Nanobody variants against an integron gene cassette protein from Burkholderiaceae

Target, the integron gene cassette protein: MGREMTHGIESGEYWDAIEGEAVLAVEQGMDASACPYVAGSDEANYWLFTFENFRARPYVEGGGRAARAGQPITACPSGLESSLREAWEQGWRVTNDGEFRRLKDLEIEFRVTGAIRK

Starting nanobody, numbered sequentially along the chain: QVQLVESGGGLVQPGGSLRLSCAASGFFFRMHNMNWVRQPPGKGLEWVSGINGFGEITTYADSVEGRFTIIRDNDKKMVYLQMTSLKTEDTAVYYCAKDQGPWVLPTRDLDGLDSEGQGTQVTVSS

The predicted pose of the binder on its target:
């Protein structure tokens, strides 16, 4: 008797293929309009998520390198679109600001269900 | 409905090891960074570790780096925290949390993290 669903398509292989398509689009210098899936579908959302993450990756890495080199956050390259600027600054902050300072600050602002207090 | 269910806690001696698990459902797991957060007895929340949706970028609090490893399995919608060389200061309730995504890195801002679980107790004592 057959299964109600196919394992490979509904798990890793299906989503890995969509991931690969989005990564290729980044490598080819395409923009988000290259997404081949219907807007609002899970496939389109995953393709766009993958596309934006991989497009941003070199900038995250660049921000981290700048922080390790002691450069200020204002060393972010000029002329970046806002999502890439945000990625660079995020990489810088993760590397430079130290997690212990953020953990102390986050304690006050963390909002969760009743399982985690404050 | 988002659900995050932690398990794998227990009582262990210093120097011991544990592997925590977090089963996730009710959201598109692959699109969210996942995190471990802990609350030591009588203290506030402490961010422990994060992992991006692709499982390739991991971050750790200084206090656990080199001892803890965060892992995810996107097919099974699971997050793990492999803990080794445990210390008494690692005693805490451990929670997994998803970000509000889509983010390139795990955020350290707790306002961007959601948790729905009860947590799992880890006790490290001689």

All structures and outcomes described here are computed predictions, and no binding has been measured.

1. The mutation D109W replaces binder Asp109, which has no stable contact with the target. The variant ranks about level with the starting design, which is retained. Trp109 packs against target Phe100, and the binder shifts so that its Val37 meets target Phe110. These added contacts bring no evident advantage.

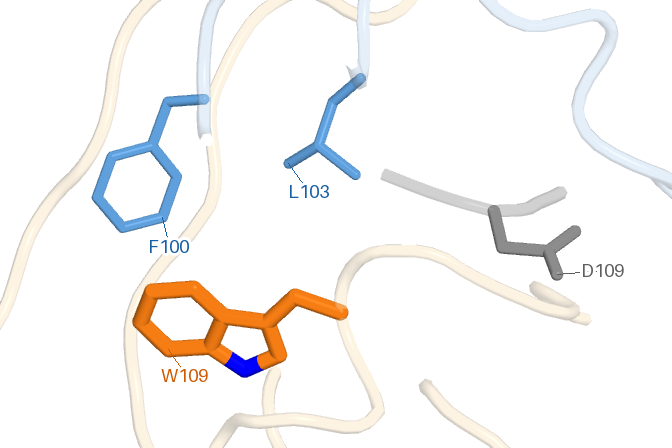
D109W near target Phe100 and Leu103, with the old side chain in gray, the new one in orange and target residues in blue. Dashes in these pictures mark polar contacts in a single prediction; some don't hold up in repeat predictions, and the text doesn't count them.

2. This trial combines F54N and L110Y. Binder Phe54 lies against target Glu19, Phe49, Thr50, Asn53 and Phe54, while binder Leu110 has no lasting contact. The pair is predicted to weaken binding and is dropped. The variant cannot be placed reliably on the target. A small polar amide probably covers this partly aromatic patch poorly, although Tyr110 may also contribute.

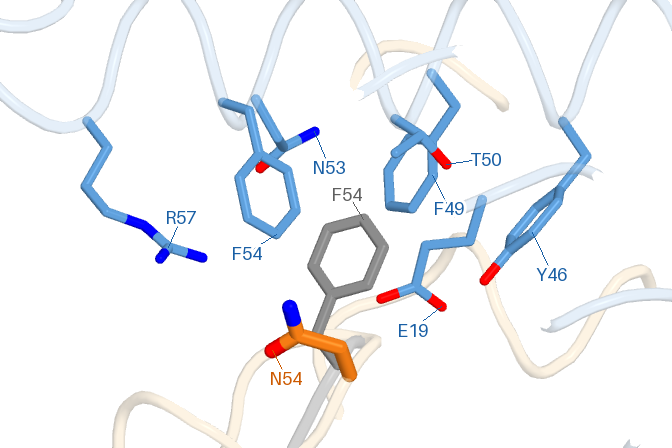
F54N among target Glu19, Phe49, Thr50, Asn53 and Phe54.

3. R30Y is paired with L113I. Binder Arg30 rests on target Trp15 and Tyr46, hydrogen-bonds to that tyrosine and forms a salt bridge with target Asp16. Binder Leu113 has no regular partner. The variant is inferior by the score to the starting design, and its binding mode is uncertain. Tyrosine cannot form the salt bridge, a plausible cause that this trial does not isolate.

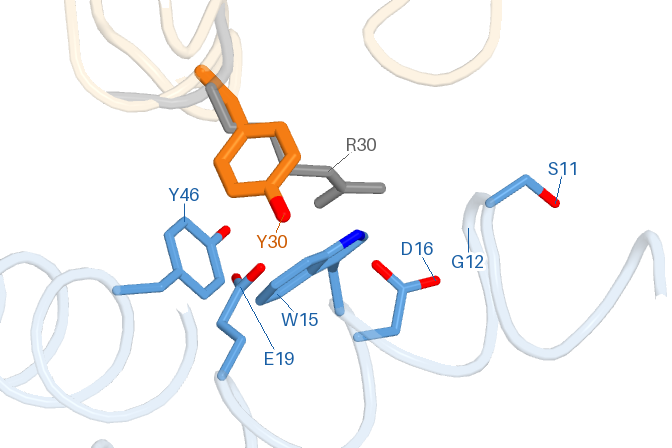
R30Y beside target Trp15, Asp16, Glu19 and Tyr46.

4. V104F and L110P alter binder Val104, which only grazes target Asn53, Val60 and Gln90, and the noncontacting Leu110. Predicted binding is essentially unchanged, so neither is kept. In a shifted pose, Phe104 reaches target Asn53, Ala56, Val60 and Ala87, while Pro110 finds no steady partner. The site appears to have room for an aromatic ring without clearly rewarding one.

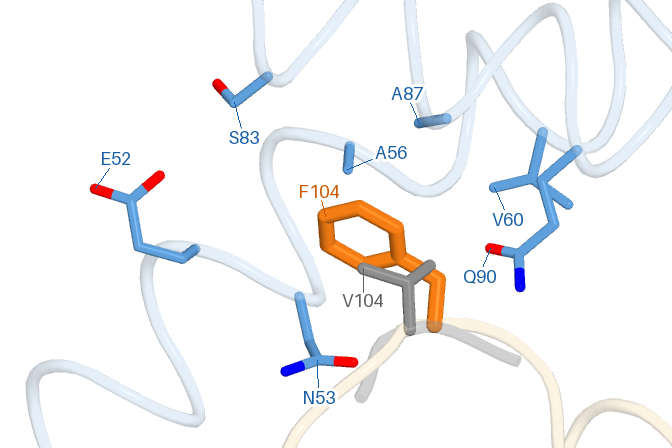
V104F near target Asn53, Ala56, Val60 and Ala87.

5. E56Q and V104N place amides at binder Glu56, which forms a salt bridge with target Arg57, and at the lightly engaged Val104. The result is a predicted loss relative to the starting design. No dependable pose emerges. Removing the charge pair, putting a polar group near target Val60, or both could be responsible.

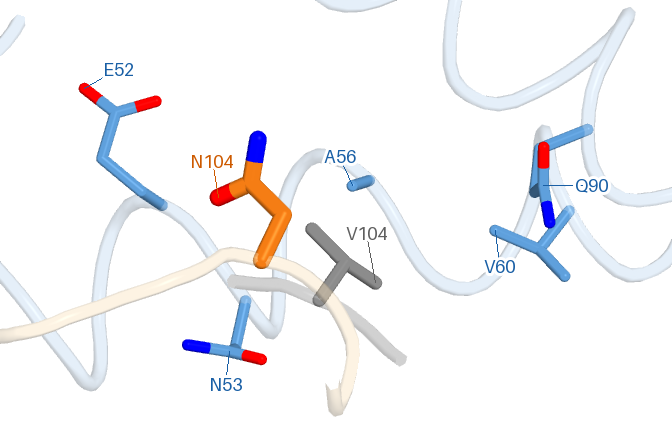
V104N near target Asn53, Val60 and Gln90.

6. F28D and M31W are tested together. Binder Phe28 sits against target Trp15 and Tyr46, and binder Met31 against target Asn45, Tyr46 and Phe49. The variant ranks lower and is set aside. Its position on the target is unresolved. Aspartate is probably a poor partner for the aromatic rings, and rigid tryptophan may not fit where flexible methionine does, but the effects cannot be separated.

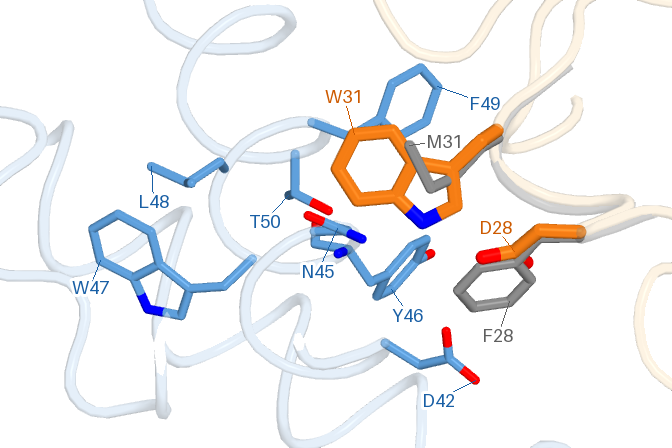
F28D and M31W near target Asp42, Asn45, Tyr46 and Phe49.

7. R30Y and E56Q together change the binder residues that form salt bridges with target Asp16 and Arg57, respectively. This combination is expected to reduce affinity, and the starting design stands. No well-defined complex is predicted, possibly because both charge pairs are gone.

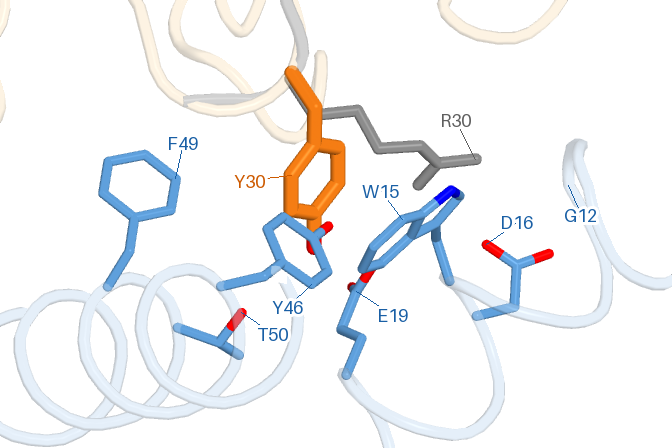
R30Y with target Trp15, Asp16, Glu19 and Tyr46.

8. E56W alone exchanges binder Glu56, the partner of target Arg57, for a large aromatic residue. The mutation is predicted to strengthen binding, and the variant becomes the best design so far. Trp56 lies against target Asn53, Arg57 and Val60. As the pose adjusts, binder Thr59 meets target Val94 and binder Val104 settles against target Asn53. The broader packing seems to outweigh the lost salt bridge.

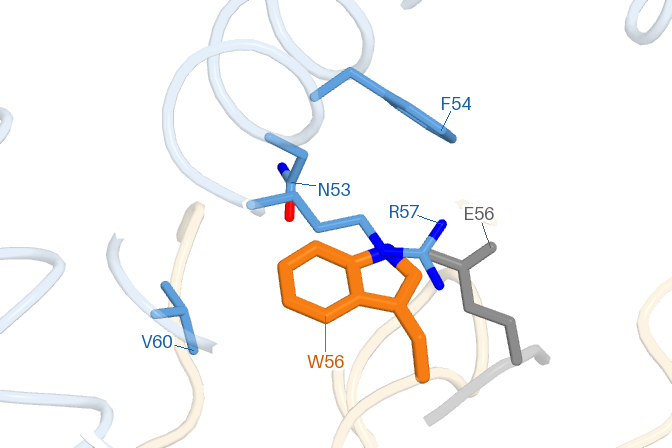
E56W beside target Asn53, Phe54, Arg57 and Val60.

9. R30N shortens binder Arg30, which now pairs with both Asp16 and Glu19 of the target while still engaging Trp15 and Tyr46. A large predicted loss follows, and arginine is retained. The variant has no reliable pose. Asparagine lacks both the charge to pair with the acids and the length to lie along the rings, which likely explains the effect.

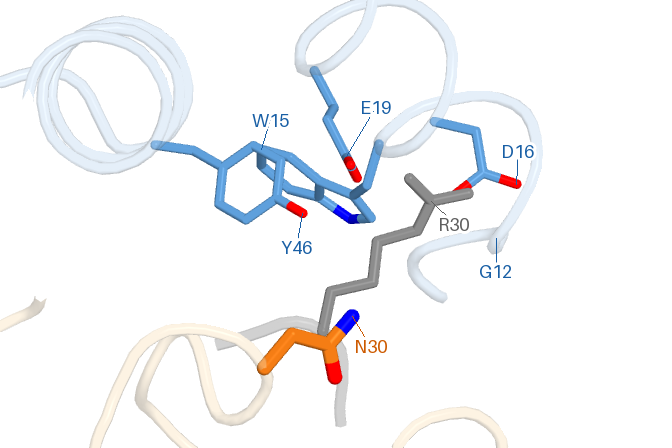
R30N near target Trp15, Asp16, Glu19 and Tyr46.

10. M31Y is combined with L110V. Binder Met31 contacts target Asn45, Tyr46 and Phe49, and binder Leu110 just brushes target Arg111. The variant is inferior by the score and is not kept. Tyr31 gains target Met1 but loses Tyr46, Val110 has no stable contact, and binder Val104 moves off target Asn53. The stiffer ring may displace the binder, though L110V could share responsibility.

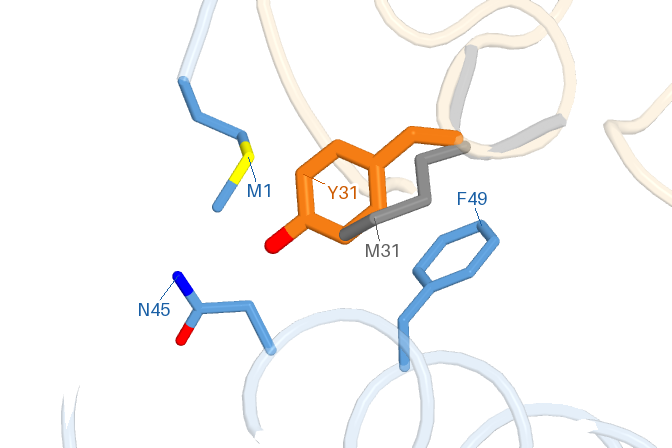
M31Y beside target Met1, Asn45 and Phe49.

11. R30M and L110V change binder Arg30, with its salt bridges and aromatic contacts, and the marginal Leu110. The pair ranks far lower than the best design so far, and its placement is uncertain. Methionine offers a long nonpolar chain but no charge. Together with trial 9, this suggests that position 30 needs arginine's charged, hydrogen-bonding tip, although L110V is not tested alone.

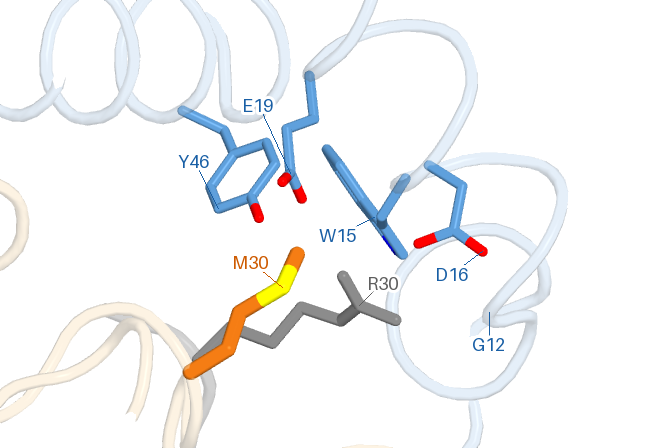
R30M near target Trp15, Asp16, Glu19 and Tyr46.

12. P102G removes the ring of binder Pro102, which rests against target Phe49. Little change in affinity is expected, and the mutation is not adopted. In a shifted pose, Gly102 only skims target Phe49, Phe110 and Val112. The proline's packing therefore appears dispensable.

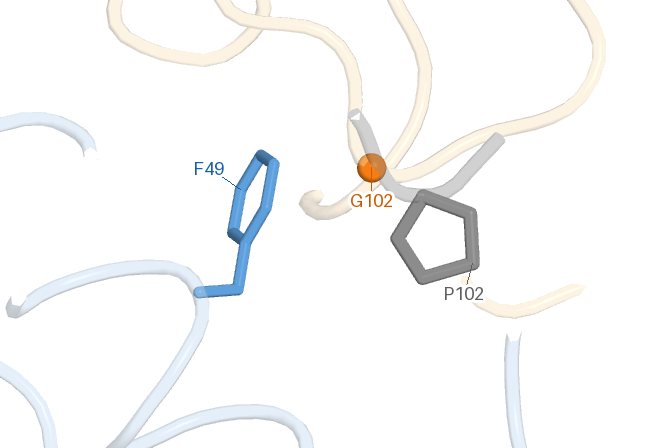
P102G beside target Phe49.

13. G53A now accompanies P102G. Binder Gly53 has no consistent contact, and Pro102 touches target Phe49. The variant is superior by the score, so both mutations are carried forward. Ala53 packs against target Phe49, which Gly102 only grazes. The pose shifts, taking binder Thr59 off target Val94 and binder Arg108 away from the like-charged target Arg101. Since P102G alone is neutral, the gain probably depends on alanine's methyl group, perhaps helped by a more flexible loop and reduced repulsion.

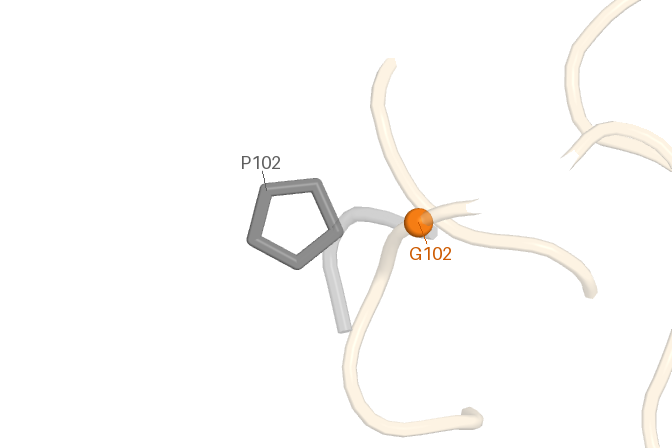
P102G, with no target residue near enough to be drawn.

14. W56D and L110P are introduced together. Binder Trp56 by now packs only against target Arg57, and Leu110 has no steady partner. The pair is expected to enhance affinity and enters the best design so far. Asp56 forms a salt bridge with target Arg57, Pro110 remains without stable contact, and binder Val104 leaves target Asn53. With tryptophan's packing already reduced, a short acid may suit this pose better, but proline could also act by stiffening its loop.

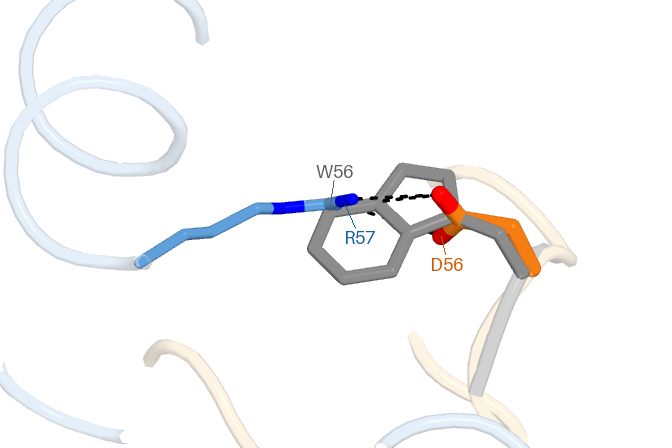
W56D beside target Arg57.

15. T59V swaps a hydroxyl for a methyl group at binder Thr59, which is in slight contact with target Leu106. There is no clear predicted gain or loss, and threonine stays. The binder shifts, and Val59 lies against target Arg102. This peripheral contact seems to matter little.

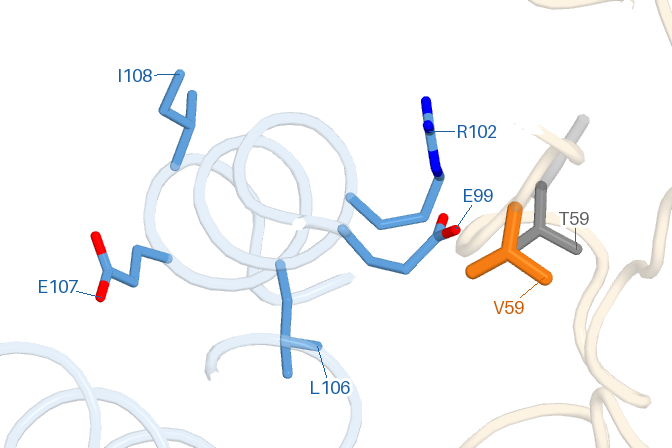
T59V near target Arg102 and Leu106.

16. F28M and D56Y alter binder Phe28, which lies on target Trp15 and Tyr46, and binder Asp56, the partner of target Arg57. The pair is predicted to weaken binding greatly and is discarded. Met28 keeps both aromatic partners. In a shifted pose, Tyr56 contacts target Phe54 and Arg57 and hydrogen-bonds to the backbone of target Asn53. The lost salt bridge may matter, but trial 8 gains without it, so poorer packing by methionine is also possible.

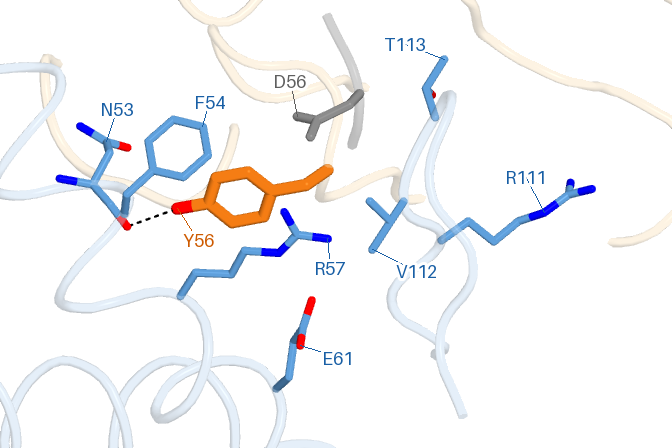
D56Y near target Asn53, Phe54 and Arg57.

17. L105K changes binder Leu105, which nestles among target Val60, Gln90, Val94 and Phe110 and hydrogen-bonds through its backbone to that glutamine. The predicted loss is large, and leucine is retained. The pose moves, leaving Lys105 without a stable contact. Burying a charge in this mostly hydrophobic site is probably too costly.

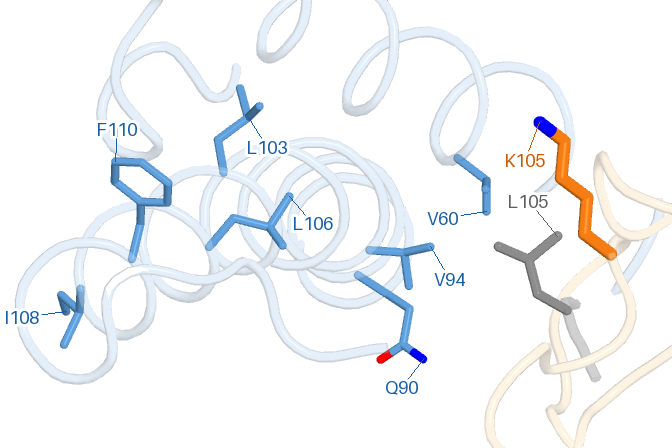
L105K with target Val60, Gln90, Val94 and Phe110.

18. I57R replaces binder Ile57, which makes only glancing contact with target Arg57. The variant ranks lower and is not kept. The new arginine forms a salt bridge with target Glu61 but also sits near the positive charge of target Arg57. Binder Phe28 gains target Asp42, while binder Leu105 loses its packing against target Gln90. Repulsion and the altered pose likely outweigh the new charge pair.

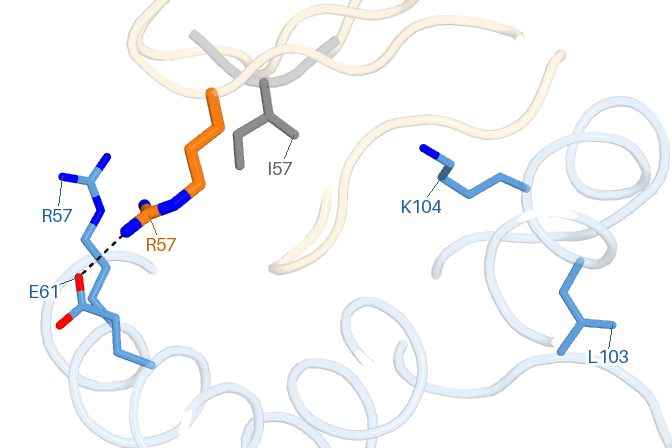
I57R near target Arg57 and Glu61.

The best design overall comes from trial 14 and differs from the start by G53A, E56D, P102G and L110P. It ranks far higher than the starting design, and its interface is predicted with confidence.

Final nanobody: QVQLVESGGGLVQPGGSLRLSCAASGFFFRMHNMNWVRQPPGKGLEWVSGINAFGDITTYADSVEGRFTIIRDNDKKMVYLQMTSLKTEDTAVYYCAKDQGGWVLPTRDPDGLDSEGQGTQVTVSS

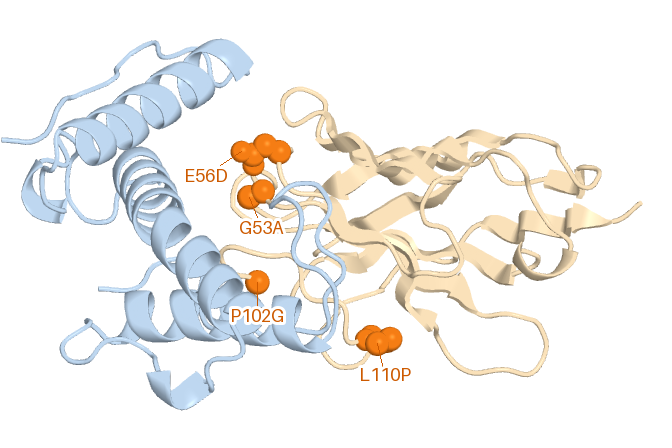
The final complex, with the target in pale blue, the binder in pale orange and side chains that differ from the start as orange spheres.

The predictions favor a binder that covers the target's exposed helical aromatics and complements the charges beside them. Binder position 30 calls for arginine, which lies along target Trp15 and Tyr46, pairs with Asp16 and Glu19, and hydrogen-bonds to Tyr46 and the Gly12 backbone. Nonpolar side chains are favored around it: binder Phe28 on target Trp15 and Tyr46, and binder Met31, Ala53 and Phe54 around target Phe49. The evidence for positions 28, 31 and 54 comes only from paired mutations.

The other clear anchor is binder Leu105, whose hydrophobic side chain suits target Val60, Val94 and Phe110. Beside it, binder Trp103 rests on target Glu52 and Ala56, and binder Val104 on target Val60. Binder position 56 engages target Arg57 through either aromatic packing or an acid, with aspartate favored in the final setting.

The predictions argue against removing the charge at binder position 30, placing lysine at 105, or setting a positive side chain next to target Arg57. Less conclusively, they disfavor small polar residues at binder positions 28 and 54 and bulky rings at 31. Extra contacts from positions 59, 104 or 109 bring no clear predicted gain in the variants that substitute them.